The target is CheW, a chemotaxis protein from Acanthopleuribacteraceae, annotated as purine-binding; the sequence used may be just one domain of it. The site spans several strands, with neighboring loops and helices, and the binder is a helical miniprotein of 92 residues.

Target sequence: MEKQFMTFSIADGIYGINILGIKEINYSSRFTAVPLAADHLVGLLNLRGQIVTILDMSLALGYKTRDIHDETSLLIMKTNMELSHVARKHGIDTHTDQVGFMVDRIGDVISCDESEIESVPAHIDVDVSKYLEGVVKRDDSLVGIINVPELLKYP

Starting binder: PSKEDQIEKLMEEAKKTKDDKVKRELLEKILNLLDQLAIKEKNPKLREKLQELIDMFDDVVESDDDEFEKKAPKIKYEEVEELLKEVKKANQ

Computed backbone of the complex, before any changes:
């Protein structure tokens, strides 16, 4: 079965999320910072009258430094209710609440066959690997496929 | 080839195809490409129009065989082509 992943950069790593779970990219990254929130919760975005919780993907994956830049990109997820029938048939699962991820840079969409998705190598940091459902080789790098429901268990 | 060009080619194939299984597969590929366009579209009015097409294709692709036979011939491919021209122009 062919799958498509929207890729993005976090520090020196490349990651992907199945496009069937993605609603849109917000390039303005204008959101209201939330003080005293959980480490990886960085703010709230008013997206056309809907409040979206913004998480720092870098901190969620266990990186120690959080850099908030004026031009960061926001990857807005579909809620479980917003998923298409096709997405549901393909087993896509996200979250009941509106969430988005702040990422360093949005990349291209990659296509791969399901057989190209390999187990996460043992040498990958456990703080990152616990949120990956697999890896895909592209050129000389690995694309870490995000387990979205697992990542969102830790608000 | 651009995603717009890929969609147009797939629509031509879907119009020719008489096998409903093959047609459903082609329409699902079109749906996937429309979704990719919508995710990256910066113009909210164009994104909304793309989403309307996505919802229509999703409804057709995931209908049962009896409903698919009724719904698939009613797809207005010219409306898709018209929107794709608008999206392509806006992103030049």
């Amino acid at each position: 079965m062919e799958k498509q992943f929207m890729t993005f950069s976090i520090a020196d790593g490349i990651y992907g999320i199945n496009i069937l779970g993605i609603k849109e990219i917000n390039y303005s990254s204008r959101f209201t910072a939330v003080p005293l929130a959980a480490d990886h919760l960085v703010g709230l975005l008013n997206l056309r009258g809907q409040i979206v919780t913004i998480l720092d993907m870098s901190l969620a994956l266990g990186y120690k430094t959080r850099d908030i830049h004026d031009e960061t990109s926001l990857l807005i997820m579909k809620t479980n209710m917003e998923l298409s029938h096709v997405a549901r048939k393909h087993g896509i699962d996200t979250h009941t609440d509106q969430v988005g991820f702040m990422v360093d840079r949005i990349g291209d969409v990659i296509s791969c066959d399901e057989s190209e998705i390999e187990s996460v190598p043992a040498h990958i940091d456990v703080d990152v690997s616990k949120y990956l459902e697999g890896v895909v080789k592209r050129d000389d790098s690995l694309v870490g496929i995000i387990n979205v429901p697992e990542l969102l268990k830790y608000p | 080839p651009s995603k717009e060009d890929q969609i147009e080619k797939l629509m031509e194939e879907a119009k020719k195809t008489k096998d409903d299984k093959v047609k459903r597969e082609l329409l699902e590929k079109i749906l996937n490409l429309l979704d990719q366009l919508a995710i990256k579209e910066k113009n909210p009015k164009l994104r909304e129009k793309l989403q309307e097409l996505i919802d229509m294709f999703d409804d057709v692709v995931e209908s049962d065989d009896d409903e698919f036979e009724k719904k698939a011939p009613k797809i207005k491919y010219e409306e898709v082509e018209e929107l794709l021209k608008e999206v392509k122009k806006a992103n030049q």

All structures and binding effects described here come from computation, not from experiment. Each variant makes one swap in the binder and is compared with the parent sequence, the best design up to that point.

## Gln36Leu

What does Gln36Leu do in the binder's second helix? The swap is predicted to be neutral and is not kept. Leucine lies against the target's Ile19 and Val109 just as glutamine does, which suggests that this greasy patch has no need of the amide.

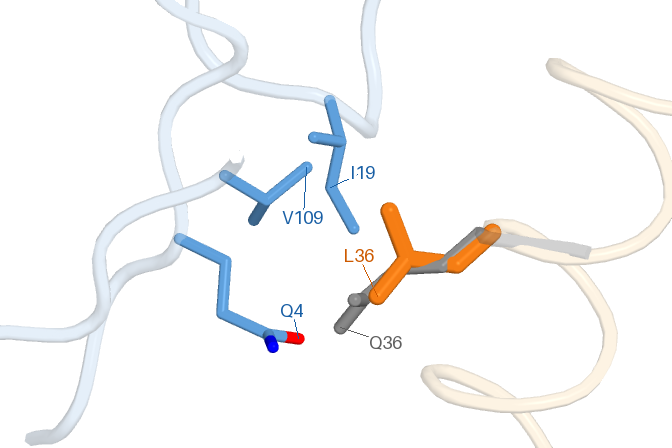
Gln36Leu beside target Gln4, Ile19 and Val109, with the old side chain gray, the new one orange and target residues blue. The close-ups each come from a single predicted structure, whose polar contacts are dashed; the description keeps to bonds found in a majority of the models.

## Ile39Phe

How does Ile39Phe fare, one turn further along? It is strongly disfavored by the calculation. Isoleucine nestles among the target's Met6, Ile19, Ile22, Glu24 and Ile25, and its backbone hydrogen-bonds to that of Ile25. With phenylalanine, no reliable bound arrangement emerges, perhaps because the ring is too bulky for this hollow.

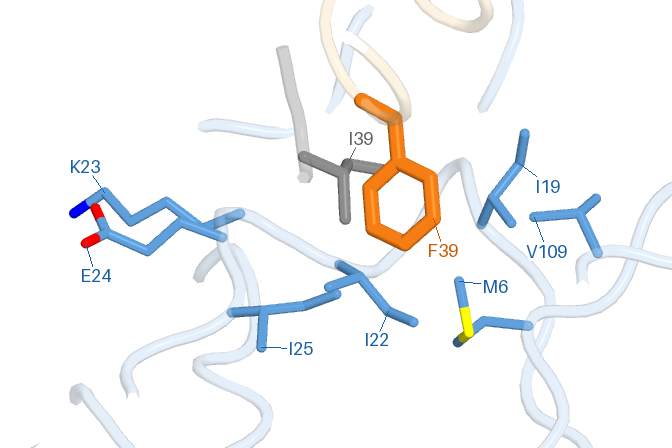
Ile39Phe with target Met6, Ile19, Ile22, Lys23, Glu24, Ile25 and Val109.

## Lys42Ile

What about Lys42Ile, in the loop after the second helix? This variant is expected to be a weaker binder. Lysine rests on the target's Tyr27, whereas isoleucine makes no lasting contact. A long, flexible chain probably reaches the aromatic ring more easily than a short, branched one.

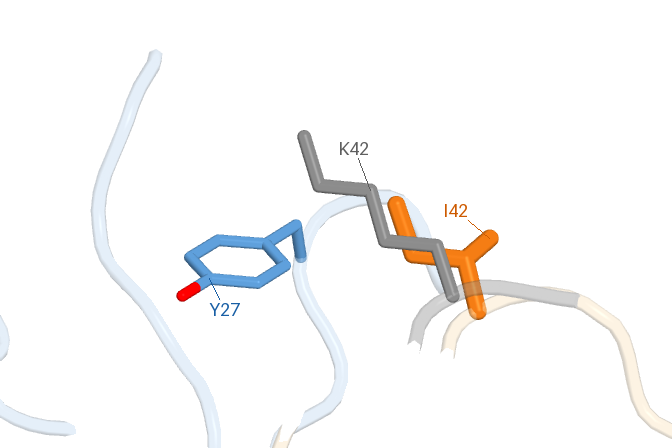
Lys42Ile near target Tyr27.

## Ile39Met

What follows from Ile39Met? The swap is predicted to diminish binding sharply. Methionine touches the same target residues as isoleucine and keeps the backbone hydrogen bond to Ile25, so the contacts do not explain the drop. Taken with phenylalanine, it suggests that the hollow selects for isoleucine's compact, branched shape as well as its hydrophobicity.

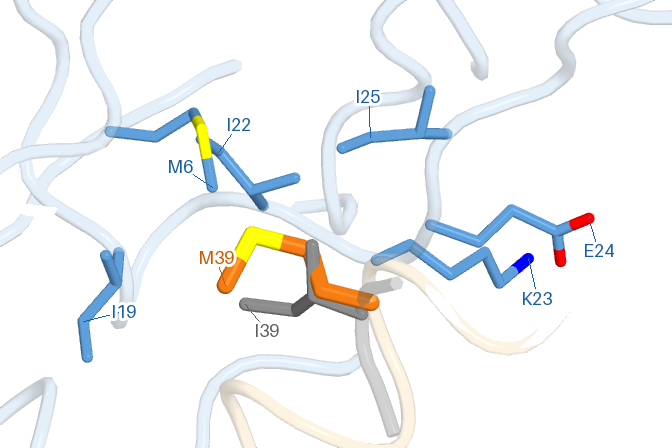
Ile39Met with target Met6, Ile19, Ile22, Lys23, Glu24 and Ile25.

## Glu62Lys

How does Glu62Lys, a charge reversal in the third helix, compare? It underperforms in silico. Glutamate leans on the target's His85 and Val86, while lysine keeps only His85, and the binder's Leu31 also loses Val86. With the target's Lys89 nearby, a positive charge may be a poor match for this helix.

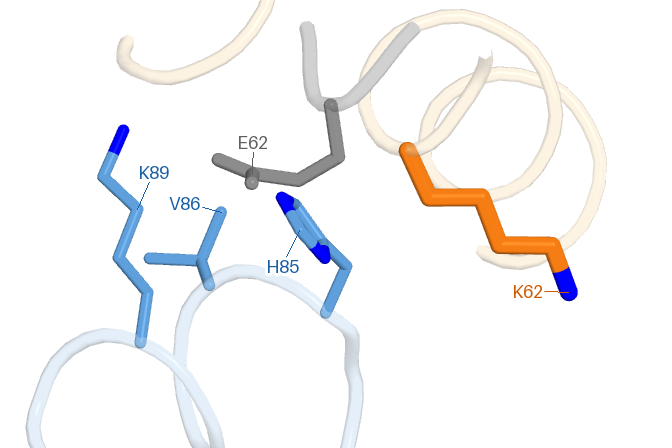
Glu62Lys with target His85, Val86 and Lys89.

## Asp58Ser

What is the effect of Asp58Ser, also in the third helix? It is predicted to be highly deleterious. Aspartate sits against the target's Ser84 and His85, hydrogen-bonding to the His85 side chain and the backbone of His85 and Val86. Serine only grazes Ser84 and Val86, and the binder's Glu28 and Leu31 lose their hold on the same helix. The carboxylate appears to anchor this end of the interface, as a small hydroxyl cannot.

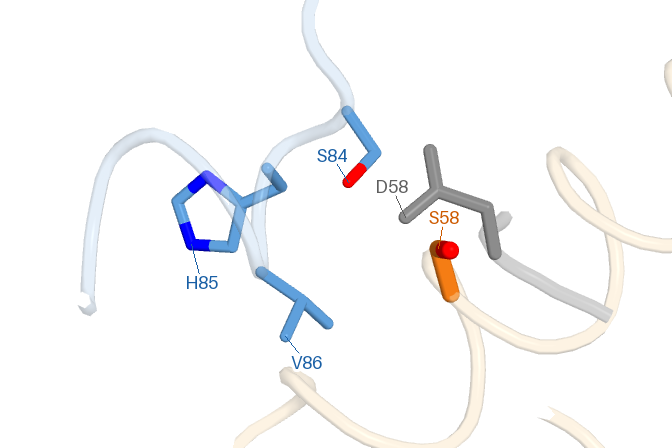
Asp58Ser with target Ser84, His85 and Val86.

## Leu31Lys

Where does Leu31Lys, in the second helix, leave the design? The calculation disfavors it. Leucine packs against the target's Val86, but lysine gives that up and merely brushes Leu20. Both target residues are nonpolar and offer a charged amino group little.

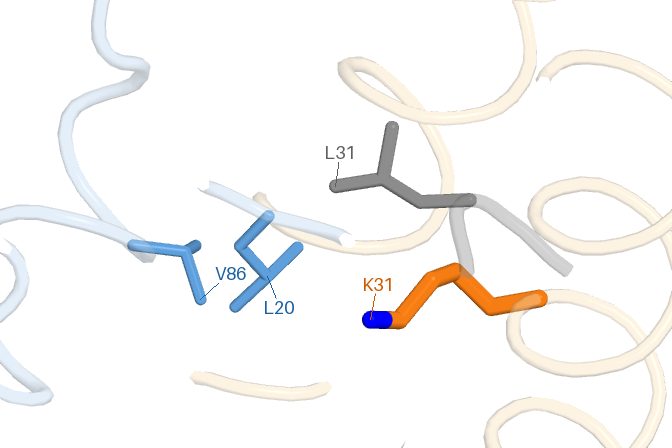
Leu31Lys near target Leu20 and Val86.

## Arg47Met

What happens with Arg47Met in the third helix? The variant is expected to be a much weaker binder. Arginine lies along the target's Glu24 and forms a salt bridge with it, though it also sits near the like-charged Arg48. Methionine keeps the packing and removes both charge interactions. The salt bridge seems to be worth considerably more than the repulsion costs.

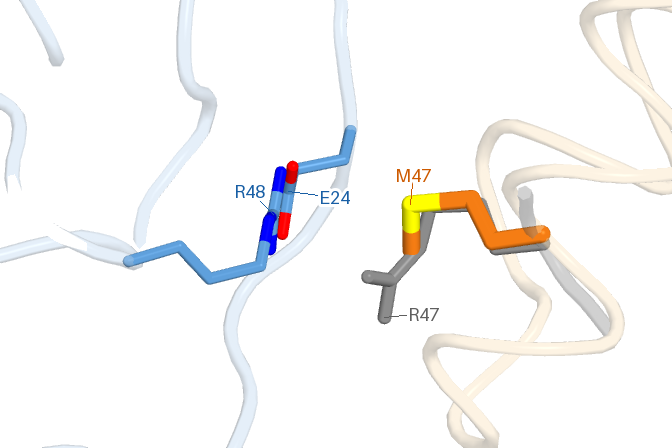
Arg47Met with target Glu24 and Arg48.

## Leu31Val

How does the design respond to Leu31Val? A large loss of binding is predicted. Valine still meets the target's Val86, but the binder's Glu62 loses that residue and Glu28 trades its hydrogen bond to His90 for a salt bridge with Lys89. The smaller side chain may underfill the space and let the helices shift, although the contacts do not show why it fares worse than lysine.

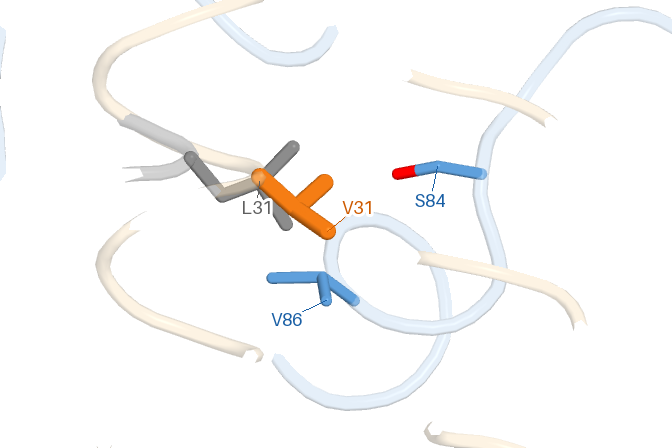
Leu31Val with target Ser84 and Val86.

## Lys42Ser

What does Lys42Ser bring to the loop? It is predicted to be deleterious. Like isoleucine, serine fails to hold lysine's contact with the target's Tyr27. As one replacement is nonpolar and the other polar, their shared lack of reach is the likelier cause.

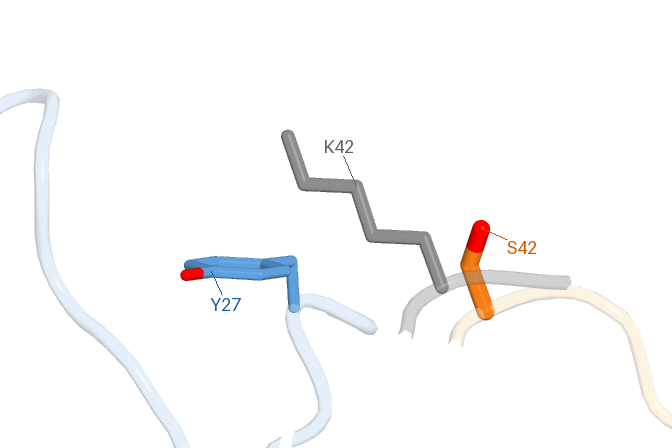
Lys42Ser near target Tyr27.

## Pro44Asp

What comes of Pro44Asp, at the start of the third helix? The swap is predicted to boost binding and enters the parent sequence. Proline has no consistent contact with the target, whereas aspartate forms a salt bridge with the target's Arg48. It also comes close to the negative Glu24, but the attraction apparently prevails. The new charge may also ease the repulsion between Arg48 and the binder's Arg47.

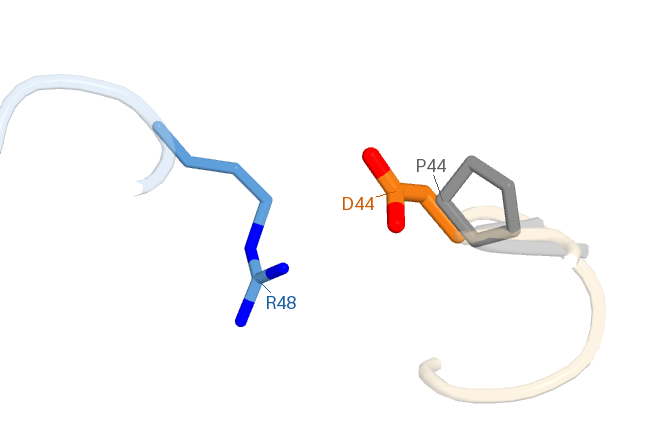
Pro44Asp with target Arg48.

## Gln36Asn

How does Gln36Asn play out in the parent sequence, which now carries Asp44? It underperforms badly in silico. Glutamine covers the target's Ile19 and Val109, but with asparagine the complex cannot be modelled with confidence. Since leucine is tolerated, the trouble may be that a shorter amide brings polar atoms onto the greasy patch with too little carbon to cover it.

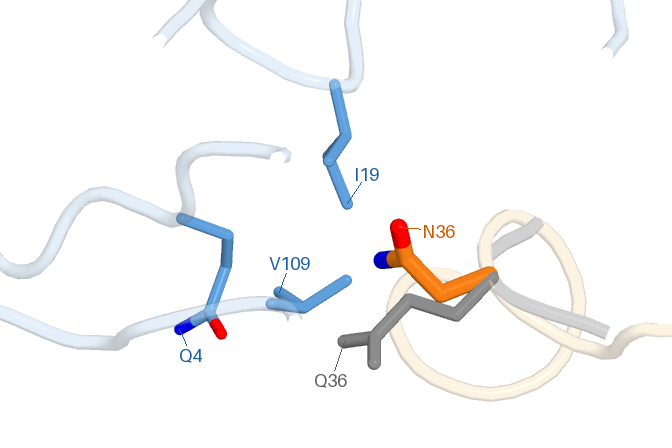
Gln36Asn, overlaid on the earlier design's pose, with target Gln4, Ile19 and Val109.

## Val61Thr

What does Val61Thr do in the third helix? It is heavily disfavored by the calculation. Valine only skims the target's Val86; threonine loses even that, and the binder's Glu62 slips off Val86 too. So faint a contact hardly accounts for the result. A hydroxyl here may disturb nonpolar packing that positions the binder's helices.

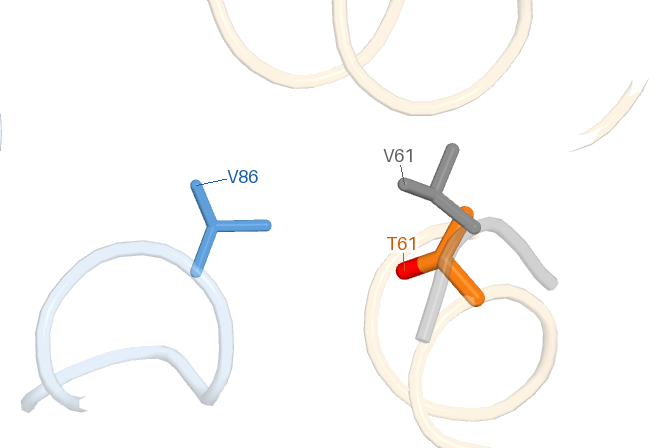
Val61Thr near target Val86.

## Lys42Asn

And what of Lys42Asn? This swap is predicted to diminish binding. Asparagine makes only glancing contact with the target's Tyr27, where lysine lies firmly against it, so this side chain too seems short for the gap.

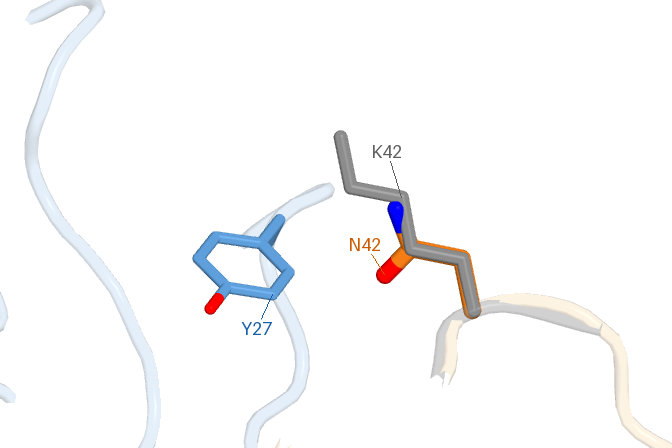
Lys42Asn near target Tyr27.

## Leu31Phe

How does Leu31Phe compare? It outperforms in silico and is carried forward alongside Asp44. Leucine packs only against the target's Val86, while phenylalanine extends to Leu20 and Ser84 as well. The broad ring probably fills a mostly nonpolar space that valine is too small for and lysine too polar for. Elsewhere, the binder's Gln36 gains a hydrogen bond to the target's Gln4.

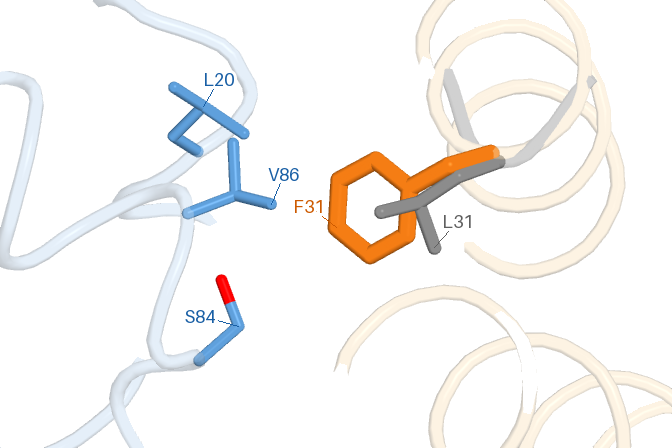
Leu31Phe with target Leu20, Ser84 and Val86.

## Gln36Met

With Phe31 and Asp44 in place, what does Gln36Met do? Predicted binding is essentially unchanged, and glutamine stays. Methionine keeps the contacts with the target's Ile19 and Val109, and packs against Gln4 where glutamine hydrogen-bonds to it. As with leucine, covering the patch seems to matter more than having an amide.

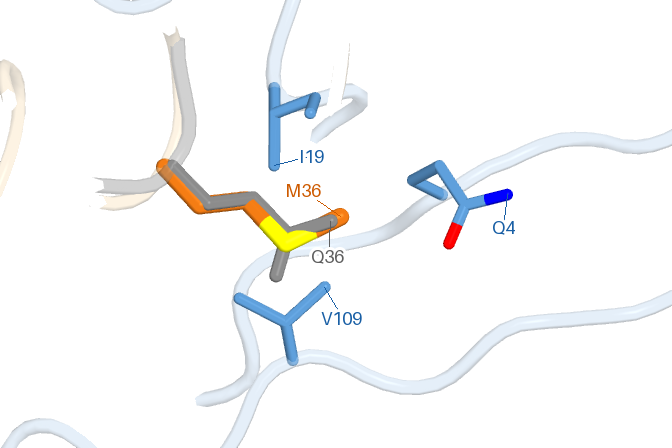
Gln36Met with target Gln4, Ile19 and Val109.

## Val61Ile

What is the result of Val61Ile? The calculation neither favors nor disfavors it, so valine remains. The extra carbon turns a light touch on the target's Val86 into real packing, with no clear benefit. Set beside threonine, this suggests that staying nonpolar counts for more here than closer contact.

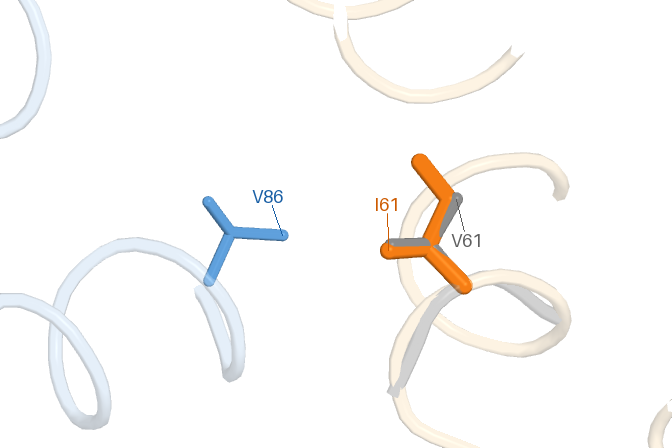
Val61Ile with target Val86.

## Lys42Gln

How does Lys42Gln fare? It is predicted to be neutral and is not adopted. Glutamine retains lysine's packing on the target's Tyr27 and adds a hydrogen bond to the backbone of Ile25, while the binder's Lys40 loses its bond to the backbone of Gly107. Glutamine is longer than isoleucine, serine or asparagine, so reach appears more important here than positive charge.

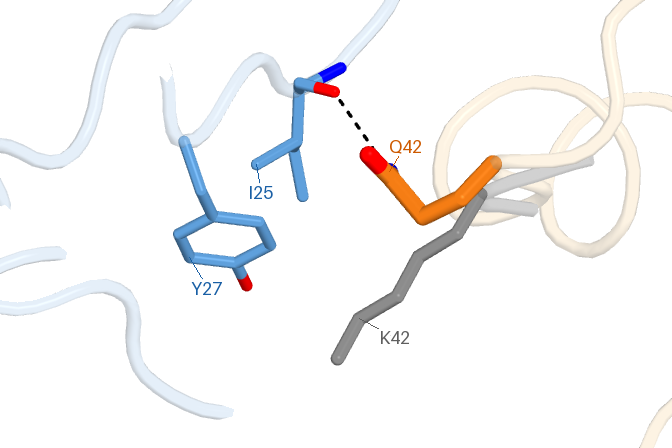
Lys42Gln with target Ile25 and Tyr27.

## What the target wants from a binder

The best design combines Pro44Asp and Leu31Phe. It is expected to be a much stronger binder than the starting design, and its interface is modelled with confidence.

Final binder: PSKEDQIEKLMEEAKKTKDDKVKRELLEKIFNLLDQLAIKEKNDKLREKLQELIDMFDDVVESDDDEFEKKAPKIKYEEVEELLKEVKKANQ

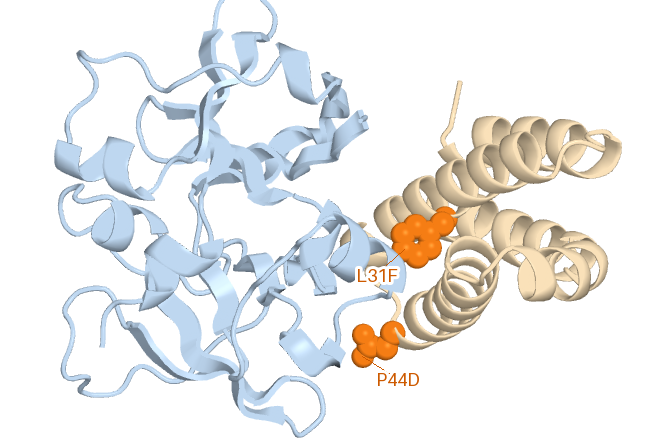
The final complex, with the target pale blue, the binder pale orange and the Leu31Phe and Pro44Asp side chains as orange spheres.

On the binder's second helix, the predictions favor isoleucine at position 39, in the hollow around the target's Ile19, Ile22 and Ile25; both phenylalanine and methionine are costly there. Position 31 does best with a large aromatic ring against the target's Leu20, Ser84 and Val86, and poorly with valine or lysine. Position 36 needs enough carbon to cover the target's Ile19 and Val109, which glutamine, leucine and methionine supply and asparagine seemingly does not. In the loop, position 42 calls for a long side chain, lysine or glutamine, to reach the target's Tyr27.

On the third helix, the predictions favor complementary charges, with the binder's Asp44 facing the target's Arg48 and its Arg47 facing the target's Glu24. They also favor Asp58 for hydrogen bonding to the target's His85 and Val86, a nonpolar valine or isoleucine at 61, and glutamate over lysine at 62, which in the final design forms a salt bridge with the target's Lys89. The changes to avoid are those that remove these charges, shorten a side chain that must span a gap, or bring polar groups onto the greasy patches.